Side-chain choices in a minibinder against acylphosphatase

A tyrosine stands near the start of a helix in the target, acylphosphatase, with a glycine-rich loop to one side and the chain's final strand nearby. This is the site addressed by a 70-residue helical minibinder. All structures and binding effects here are model predictions, and experiments might show something different.

Target sequence: MEKQCSKFIVSGHVQGVGFCYHTSHQGLKLGLTGYAKNLNNGDVEVVACGTPERLEELYLWLQEGPKTASVRQVRRLSSELEHDYQGFEIL

Starting binder sequence: GFSEKEKKEILEEIREIAKETVKIYPNYSFEQQLRQLIRAVIDDFGYQLPPSLLQEFINKLDEILKEVRQ

Predicted structure:
């Protein structure tokens, strides 16, 4: 019922291995909106909006990611902004 | 390099990505879907393929997307 947004900063071997593609698919399967974006420092930024339960499911999934990635850390940041993203895009 | 068999296998994976792009963005225009498809292919294969081969596949994505949208 309550919608909120979270930002996740994912570090590790996470770029060029399909991480953003699989994250966007996983987010949409969970009914979340937002985006996945490769950052210049080698991390992936993920913003997701939805119910707290679905955000927690995405957070847990991000700890492992797709089999082609090696996730070292997922930092979860508070997001006070609620945005109306259309879908879950790769940026 | 890559054999013709290996290229065919990659092309089949790309077709599946295109089908999923249409499925998960059903209200997107062709151009919006193509943009997401290009980004997905680069994200998945960008460090696995030589740049010239990656560009060959990128050049085919509009045709592939047209086929899967039919």
């Amino acid at each position: 019922m309550e919608k909120q947004c979270s930002k996740f900063i994912v570090s590790g071997h996470v770029q060029g291995v399909g991480f953003c593609y699989h994250t966007s698919h996983q987010g949409l399967k969970l009914g979340l909106t937002g985006y996945a974006k490769n950052l210049n420092n080698g991390d992936v930024e993920v913003v997701a909006c939805g119910t707290p339960e679905r955000l927690e499911e995405l957070y847990l999934w991000l700890q492992e990611g797709p089999k082609t990635a090696s996730v070292r850390q997922v930092r979860r940041l508070s997001s006070e902004l609620e945005h109306d993203y259309q879908g879950f895009e790769i940026l | 390099g890559f054999s013709e068999k290996e290229k065919k296998e990659i092309l089949e994976e790309i077709r599946e990505i295109a089908k999923e792009t249409v499925k998960i963005y059903p209200n997107y225009s062709f151009e919006q879907q193509l943009r997401q498809l290009i980004r997905a292919v680069i994200d998945d294969f960008g460090y696995q393929l030589p740049p010239s081969l990656l560009q060959e596949f990128i050049n085919k994505l509009d045709e592939i997307l047209k086929e899967v949208r039919q």

That tyrosine is the target's Tyr21, and the binder's Ile17 and Ala40 both rest against it. Along the binder's second helix, Asp43 and Asp44 meet the target around Gly18, while Gln36 and Arg39 reach its final strand. The binder's first helix and loops supply the remaining contacts. Each round makes one mutation in the best design so far.

1. Glutamate in place of Arg39 comes first, and predicted binding worsens. From the second helix, arginine hydrogen-bonds to the backbone of the target's Ile90 and lies against Ile90 and Leu91. The variant cannot be placed reliably, so its contacts are unknown, but a negative charge may be unwelcome near the target's Glu89. Arg39 stays.

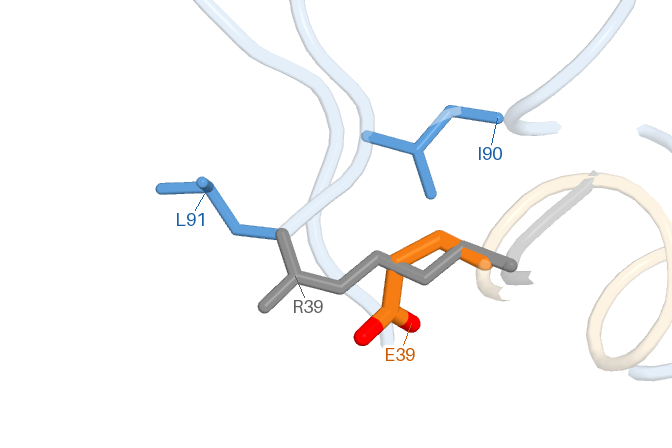
Glutamate (orange) in place of the binder's Arg39 (gray), with target residues Ile90 and Leu91 in blue. The close-ups each come from a single predicted structure, whose polar contacts are dashed; a bond that most other predictions lack is treated as absent in the text.

2. Computed for asparagine in place of Arg35: essentially unaltered binding. Neither side chain keeps a contact with the target from this second-helix position. Elsewhere, the binder's Gln48 gains a hydrogen bond to the backbone of target Gly16, without evident benefit. The mutation is not kept.

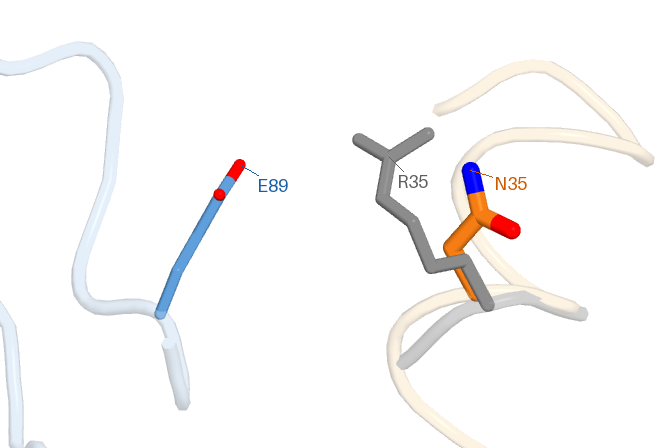
Asparagine in place of Arg35, with target Glu89.

3. For the variant with tyrosine in place of Ile17, binding probably persists unchanged. Both residues lean on the target's Tyr21 from the first helix. The aromatic ring finds no new partner and seems to do no more than the smaller hydrocarbon side chain, so Ile17 remains.

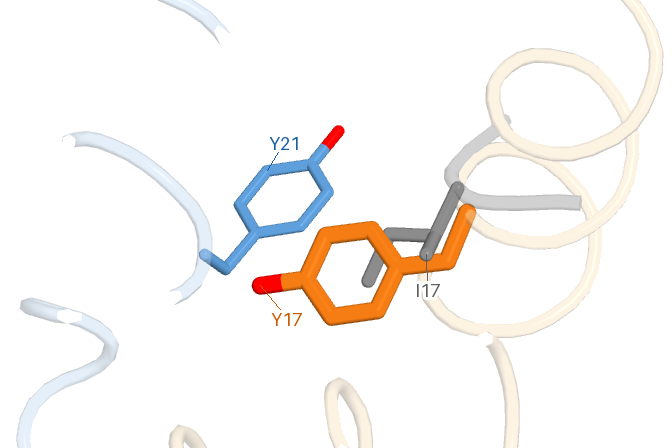
Tyrosine in place of Ile17, with target Tyr21.

4. For phenylalanine in place of Tyr25, predicted binding is lower. This loop tyrosine touches the target's Phe88 and hydrogen-bonds to its backbone. Phenylalanine lacks only the hydroxyl, which suggests that the hydrogen bond matters, although the variant's position on the target is too uncertain to confirm this. Tyr25 is retained.

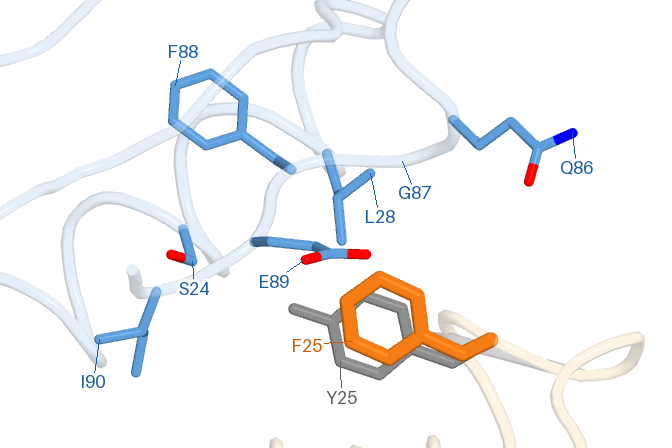
Phenylalanine in place of Tyr25, with target residues including Leu28 and Phe88.

5. With valine in place of Ala40, modelled binding suffers. Alanine sets its methyl group against the target's Tyr21 from the second helix. No dependable arrangement emerges for the variant; valine's branched side chain may be too bulky here, and it is also less suited to a helix. Ala40 stays.

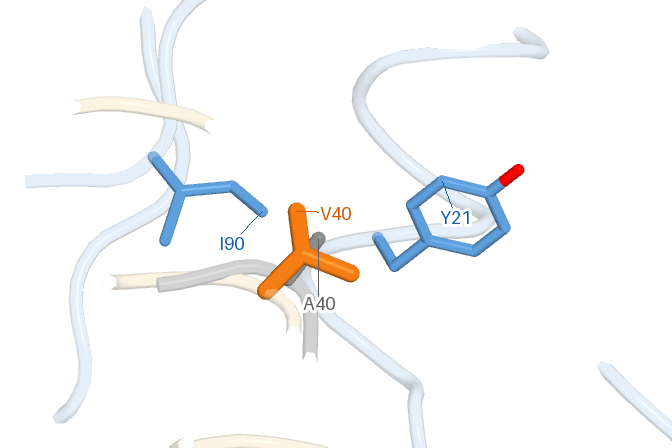
Valine in place of Ala40, with target Tyr21 and Ile90.

6. The mutation here is glutamate in place of Gln36, and predicted binding worsens greatly. This second-helix glutamine lies against the target's Glu89 and hydrogen-bonds to the backbone of Ile90. Glutamate has almost the same shape, but cannot donate a hydrogen bond and would bring like charges together. That explanation is an inference, since the variant has no trustworthy placement. Gln36 remains.

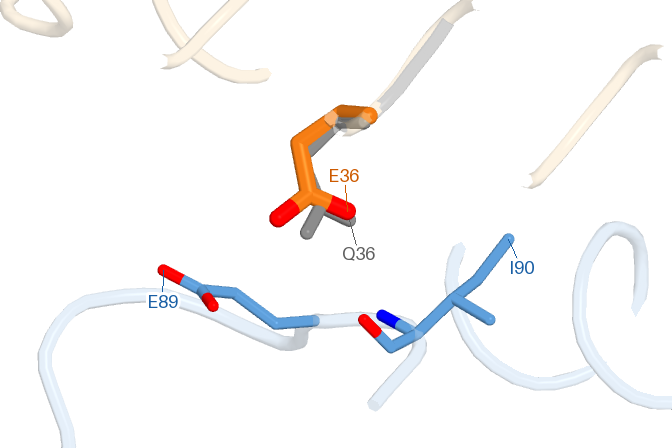
Glutamate in place of Gln36, laid onto the earlier design's pose, with target Glu89 and Ile90.

7. Computed for lysine in place of Tyr28: weaker binding. The loop tyrosine rests on the target's Glu89 and hydrogen-bonds to it. Lysine might seem a natural partner for an acid, but a flexible chain may be a poor substitute for the ring's broad surface. Its own contacts are unresolved, and Tyr28 is kept.

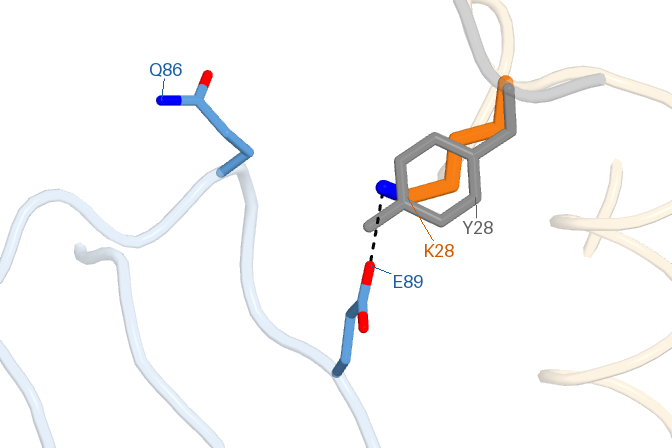
Lysine in place of Tyr28, with target Gln86 and Glu89.

8. For the variant with methionine in place of Ala40, binding probably deteriorates. Alanine's contact with target Tyr21 gives way to an uncertain arrangement, as it does with valine. Methionine is unbranched and comfortable in helices, so limited room is the simpler explanation for both results. Alanine again stays.

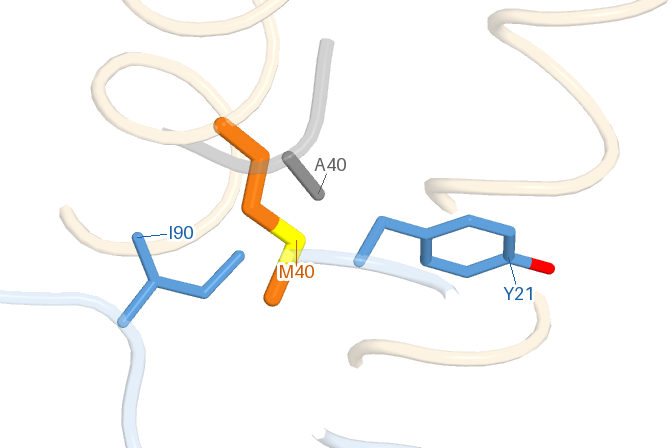
Methionine in place of Ala40, with target Tyr21 and Ile90.

9. For arginine in place of Tyr47, predicted binding is steady. Either residue reaches from a binder loop to the target's Gln15 and Gly16, and arginine adds a hydrogen bond to the Gln15 backbone. The cost of ordering a long side chain may cancel that gain. The starting sequence is still the best design so far.

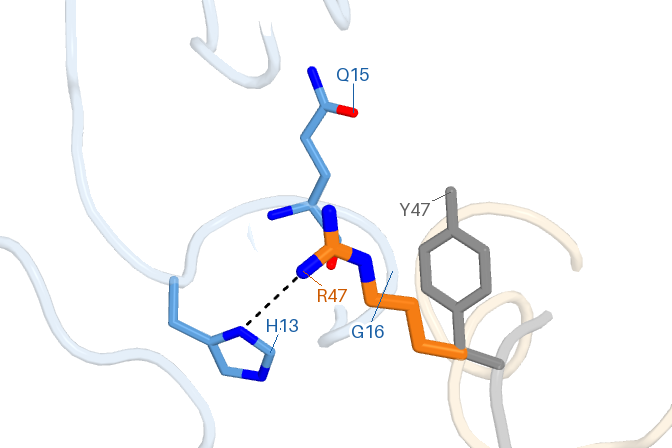
Arginine in place of Tyr47, with target His13, Gln15 and Gly16.

10. With valine in place of Asp44, modelled binding improves greatly. Aspartate at this second-helix position touches the target's Gly18; valine keeps that contact and also meets Tyr21. It plausibly helps both by covering the aromatic ring with a nonpolar group and by removing a charge that is costly to shield from water. Val44 is carried forward.

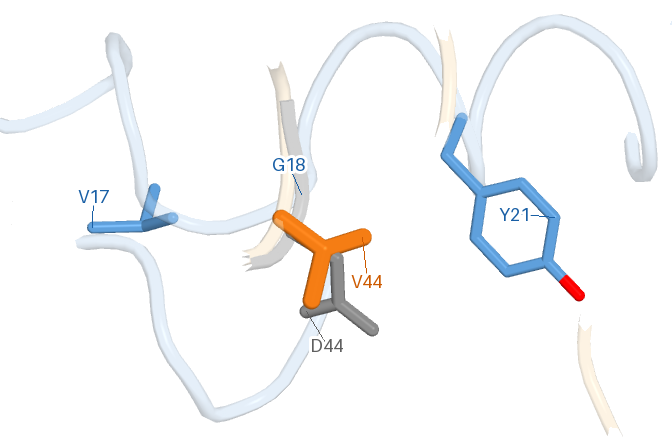
Valine in place of Asp44, with target Val17, Gly18 and Tyr21.

11. This round concerns serine in place of Tyr47, and predicted binding improves. In the Val44 design, tyrosine touches the target's Gln15 and Gly16 and hydrogen-bonds to Gln15. Serine leaves Gln15 and bonds to the Gly16 backbone through both its own backbone and its hydroxyl, so a small residue may let the loops fit more closely. The gain comes despite binder Tyr25 losing contact with target Leu28, and binder Asp43 losing a hydrogen bond to target Asn38. Ser47 joins the best design so far.

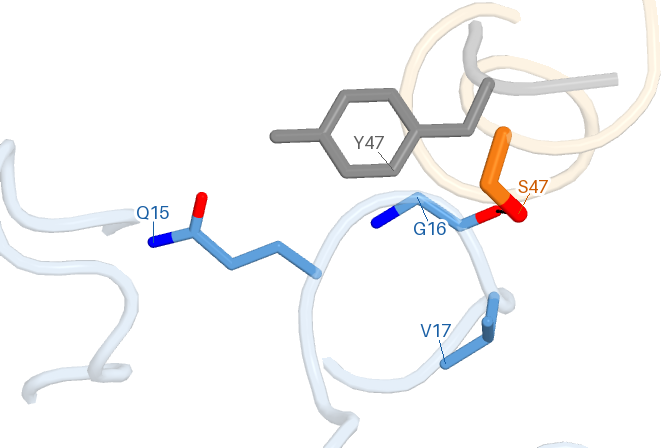
Serine in place of Tyr47, with target Gln15, Gly16 and Val17.

12. Computed for methionine in place of Arg39: about the same binding. Methionine still lies along the target's Ile90 and Leu91, though the hydrogen bond to the Ile90 backbone disappears, as does one between binder Gln36 and target Glu89. Read alongside round 1, this suggests that nonpolar contact suffices here and a positive charge is optional, while a negative one is harmful. Arg39 is retained.

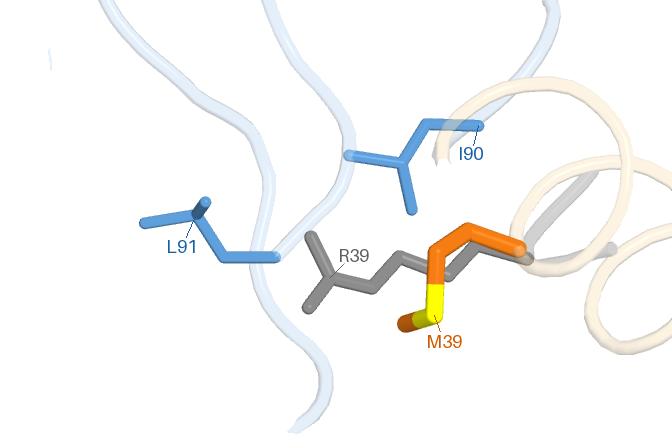
Methionine in place of Arg39, with target Ile90 and Leu91.

13. For the variant with glutamate in place of Asp43, binding is expected to deteriorate sharply. Aspartate's side chain hydrogen-bonds to the backbone of the target's Phe19, Cys20 and Tyr21, at the start of a helix, where free amide groups typically welcome an anion. Its backbone also pairs with target Val17 and Gly18. Glutamate preserves most of this and reaches target Asn38, but loses the Tyr21 bond, and neither it nor binder Val44 rests against Gly18. Its extra carbon seems to spoil a close fit, and Asp43 stays.

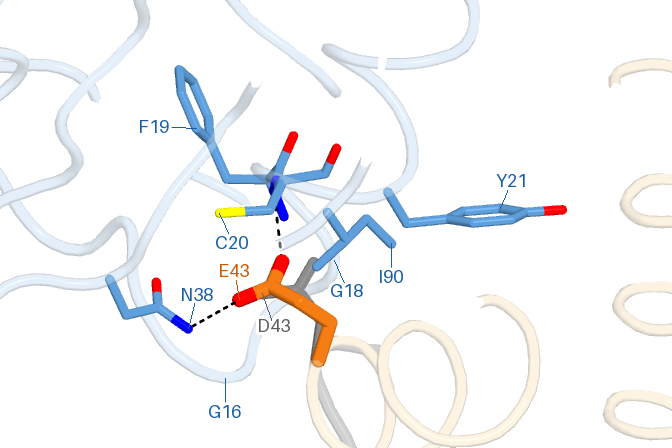
Glutamate in place of Asp43, with target residues including Gly18, Phe19, Cys20, Tyr21 and Asn38.

14. For tyrosine in place of Phe2, computed binding is steady. Neither residue engages the target consistently from the binder's opening loop. Binder Val44 loses its contact with target Gly18, apparently at little cost. The mutation is set aside.

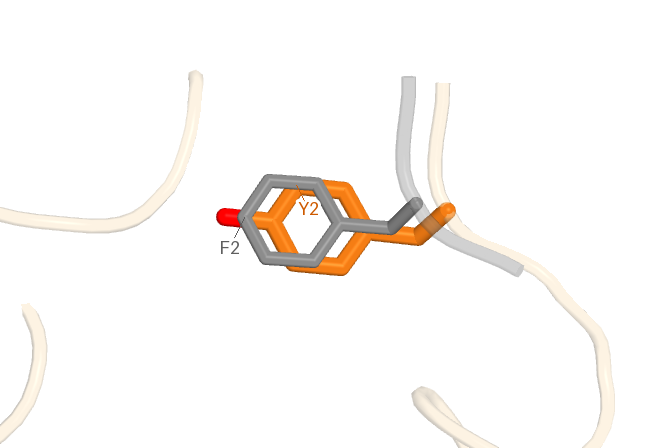
Tyrosine in place of Phe2, with no target residue near enough to draw.

15. With phenylalanine in place of Tyr28, predicted binding is largely unaffected. The ring still lies against the target's Gln86 and Glu89, while the hydrogen bond to Glu89 is lost. Together with the lysine result, this points to the ring as the useful part, in contrast to binder Tyr25, where the hydroxyl seems to count. Tyr28 remains.

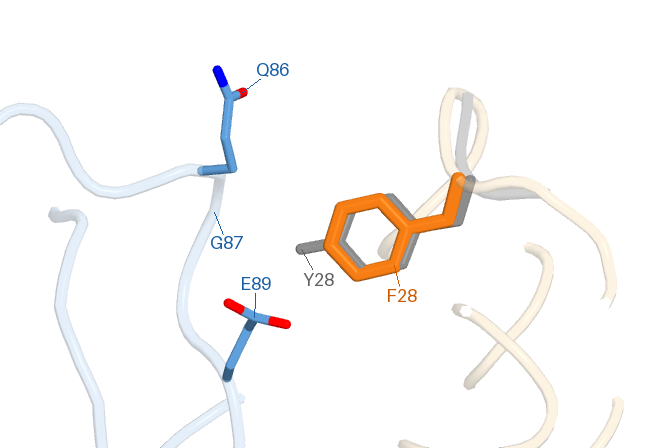
Phenylalanine in place of Tyr28, with target Gln86, Gly87 and Glu89.

16. Next is methionine in place of Ile24, and predicted binding improves. From the first helix, isoleucine contacts the target's His25 and Leu28. Methionine keeps both and extends to target Ser24, while binder Tyr25 regains its contact with Leu28. The longer, more flexible chain probably follows the target's helix surface better. Met24 is carried forward.

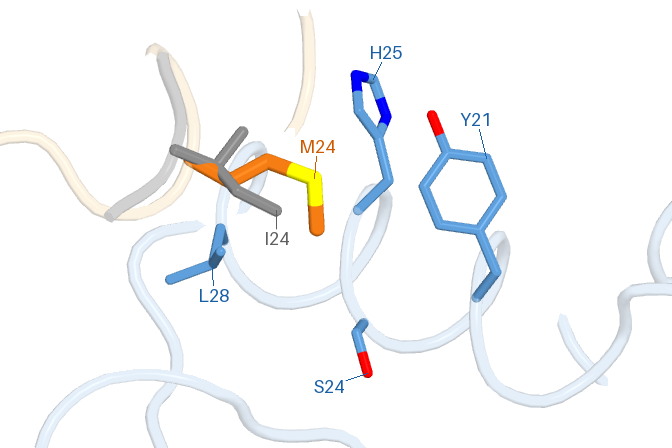
Methionine in place of Ile24, with target Tyr21, Ser24, His25 and Leu28.

17. Computed for lysine in place of Glu20: little change in binding. This first-helix glutamate hydrogen-bonds to the target's His25, whereas lysine simply rests against it. Tolerance of a reversed charge suggests that neither the charge nor the bond is decisive. Glu20 is kept.

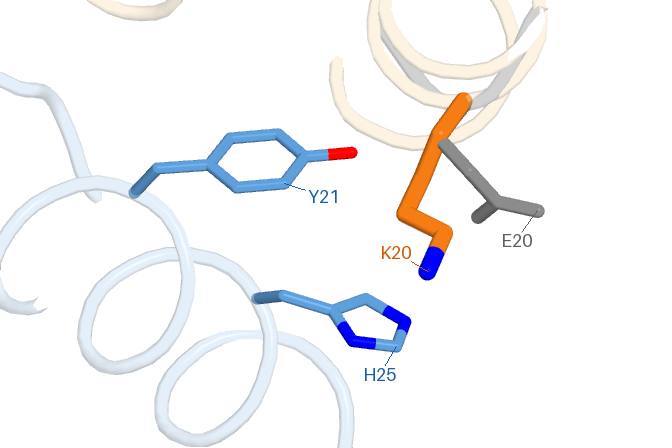
Lysine in place of Glu20, with target Tyr21 and His25.

18. For the variant with methionine in place of Phe57, binding probably stays as it is. The position belongs to the binder's third helix, and neither residue makes lasting contact with the target, which fits the neutral result. Phe57 remains.

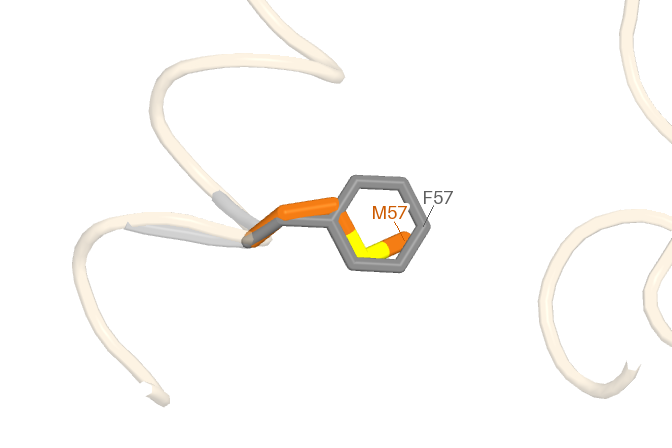
Methionine in place of Phe57, with no target residue near enough to draw.

19. For methionine in place of Asp43, predicted binding is far lower. Methionine touches the target's Cys20, Asn38 and Ile90 and keeps the backbone pairing with Gly18, but the hydrogen bonds to Val17, Phe19, Cys20 and Tyr21 vanish. Binder Ser47 also loses its backbone pairing with target Gly16. Nonpolar contact apparently cannot make up for depriving the helix amides of their partner, and Asp43 stays.

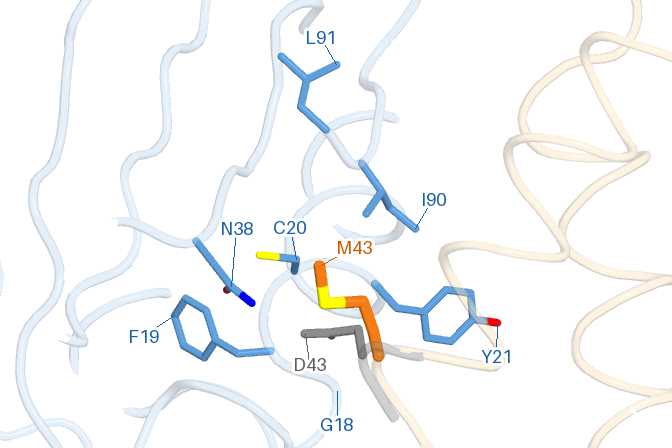
Methionine in place of Asp43, with target residues including Gly18, Cys20, Asn38 and Ile90.

The best design overall is the one from round 16, combining Met24, Val44 and Ser47. It is predicted to bind far better than the starting design, and its interface is modelled with confidence.

Final binder sequence: GFSEKEKKEILEEIREIAKETVKMYPNYSFEQQLRQLIRAVIDVFGSQLPPSLLQEFINKLDEILKEVRQ

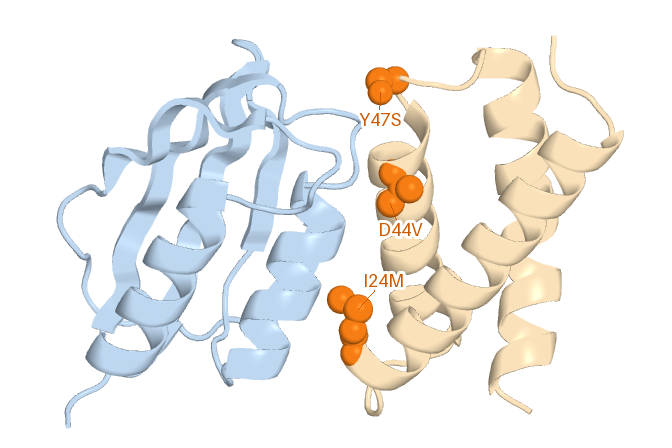
The final complex, with the target in pale blue, the binder in pale orange and the side chains that differ from the start as orange spheres.

The predictions favor a binder that satisfies this target's exposed backbone and covers the helix beside it with well-sized nonpolar groups. For the backbone, they favor aspartate at binder position 43 against the start of the helix, glutamine at 36 and tyrosine at 25 along the final strand, and serine at 47 beside target Gly16. For the helix surface, they favor valine at 44 and a small alanine at 40 against target Tyr21, with methionine at 24 farther along. Binder position 28 appears to need an aromatic ring, and 39 accepts a long chain such as arginine or methionine, while 17 and 20 tolerate the alternatives tried. The choices predicted to cost binding are acidic residues at 36, 39 or 44, added bulk at 40, lysine at 28, loss of the hydroxyl at 25, and a longer or nonpolar substitute for Asp43.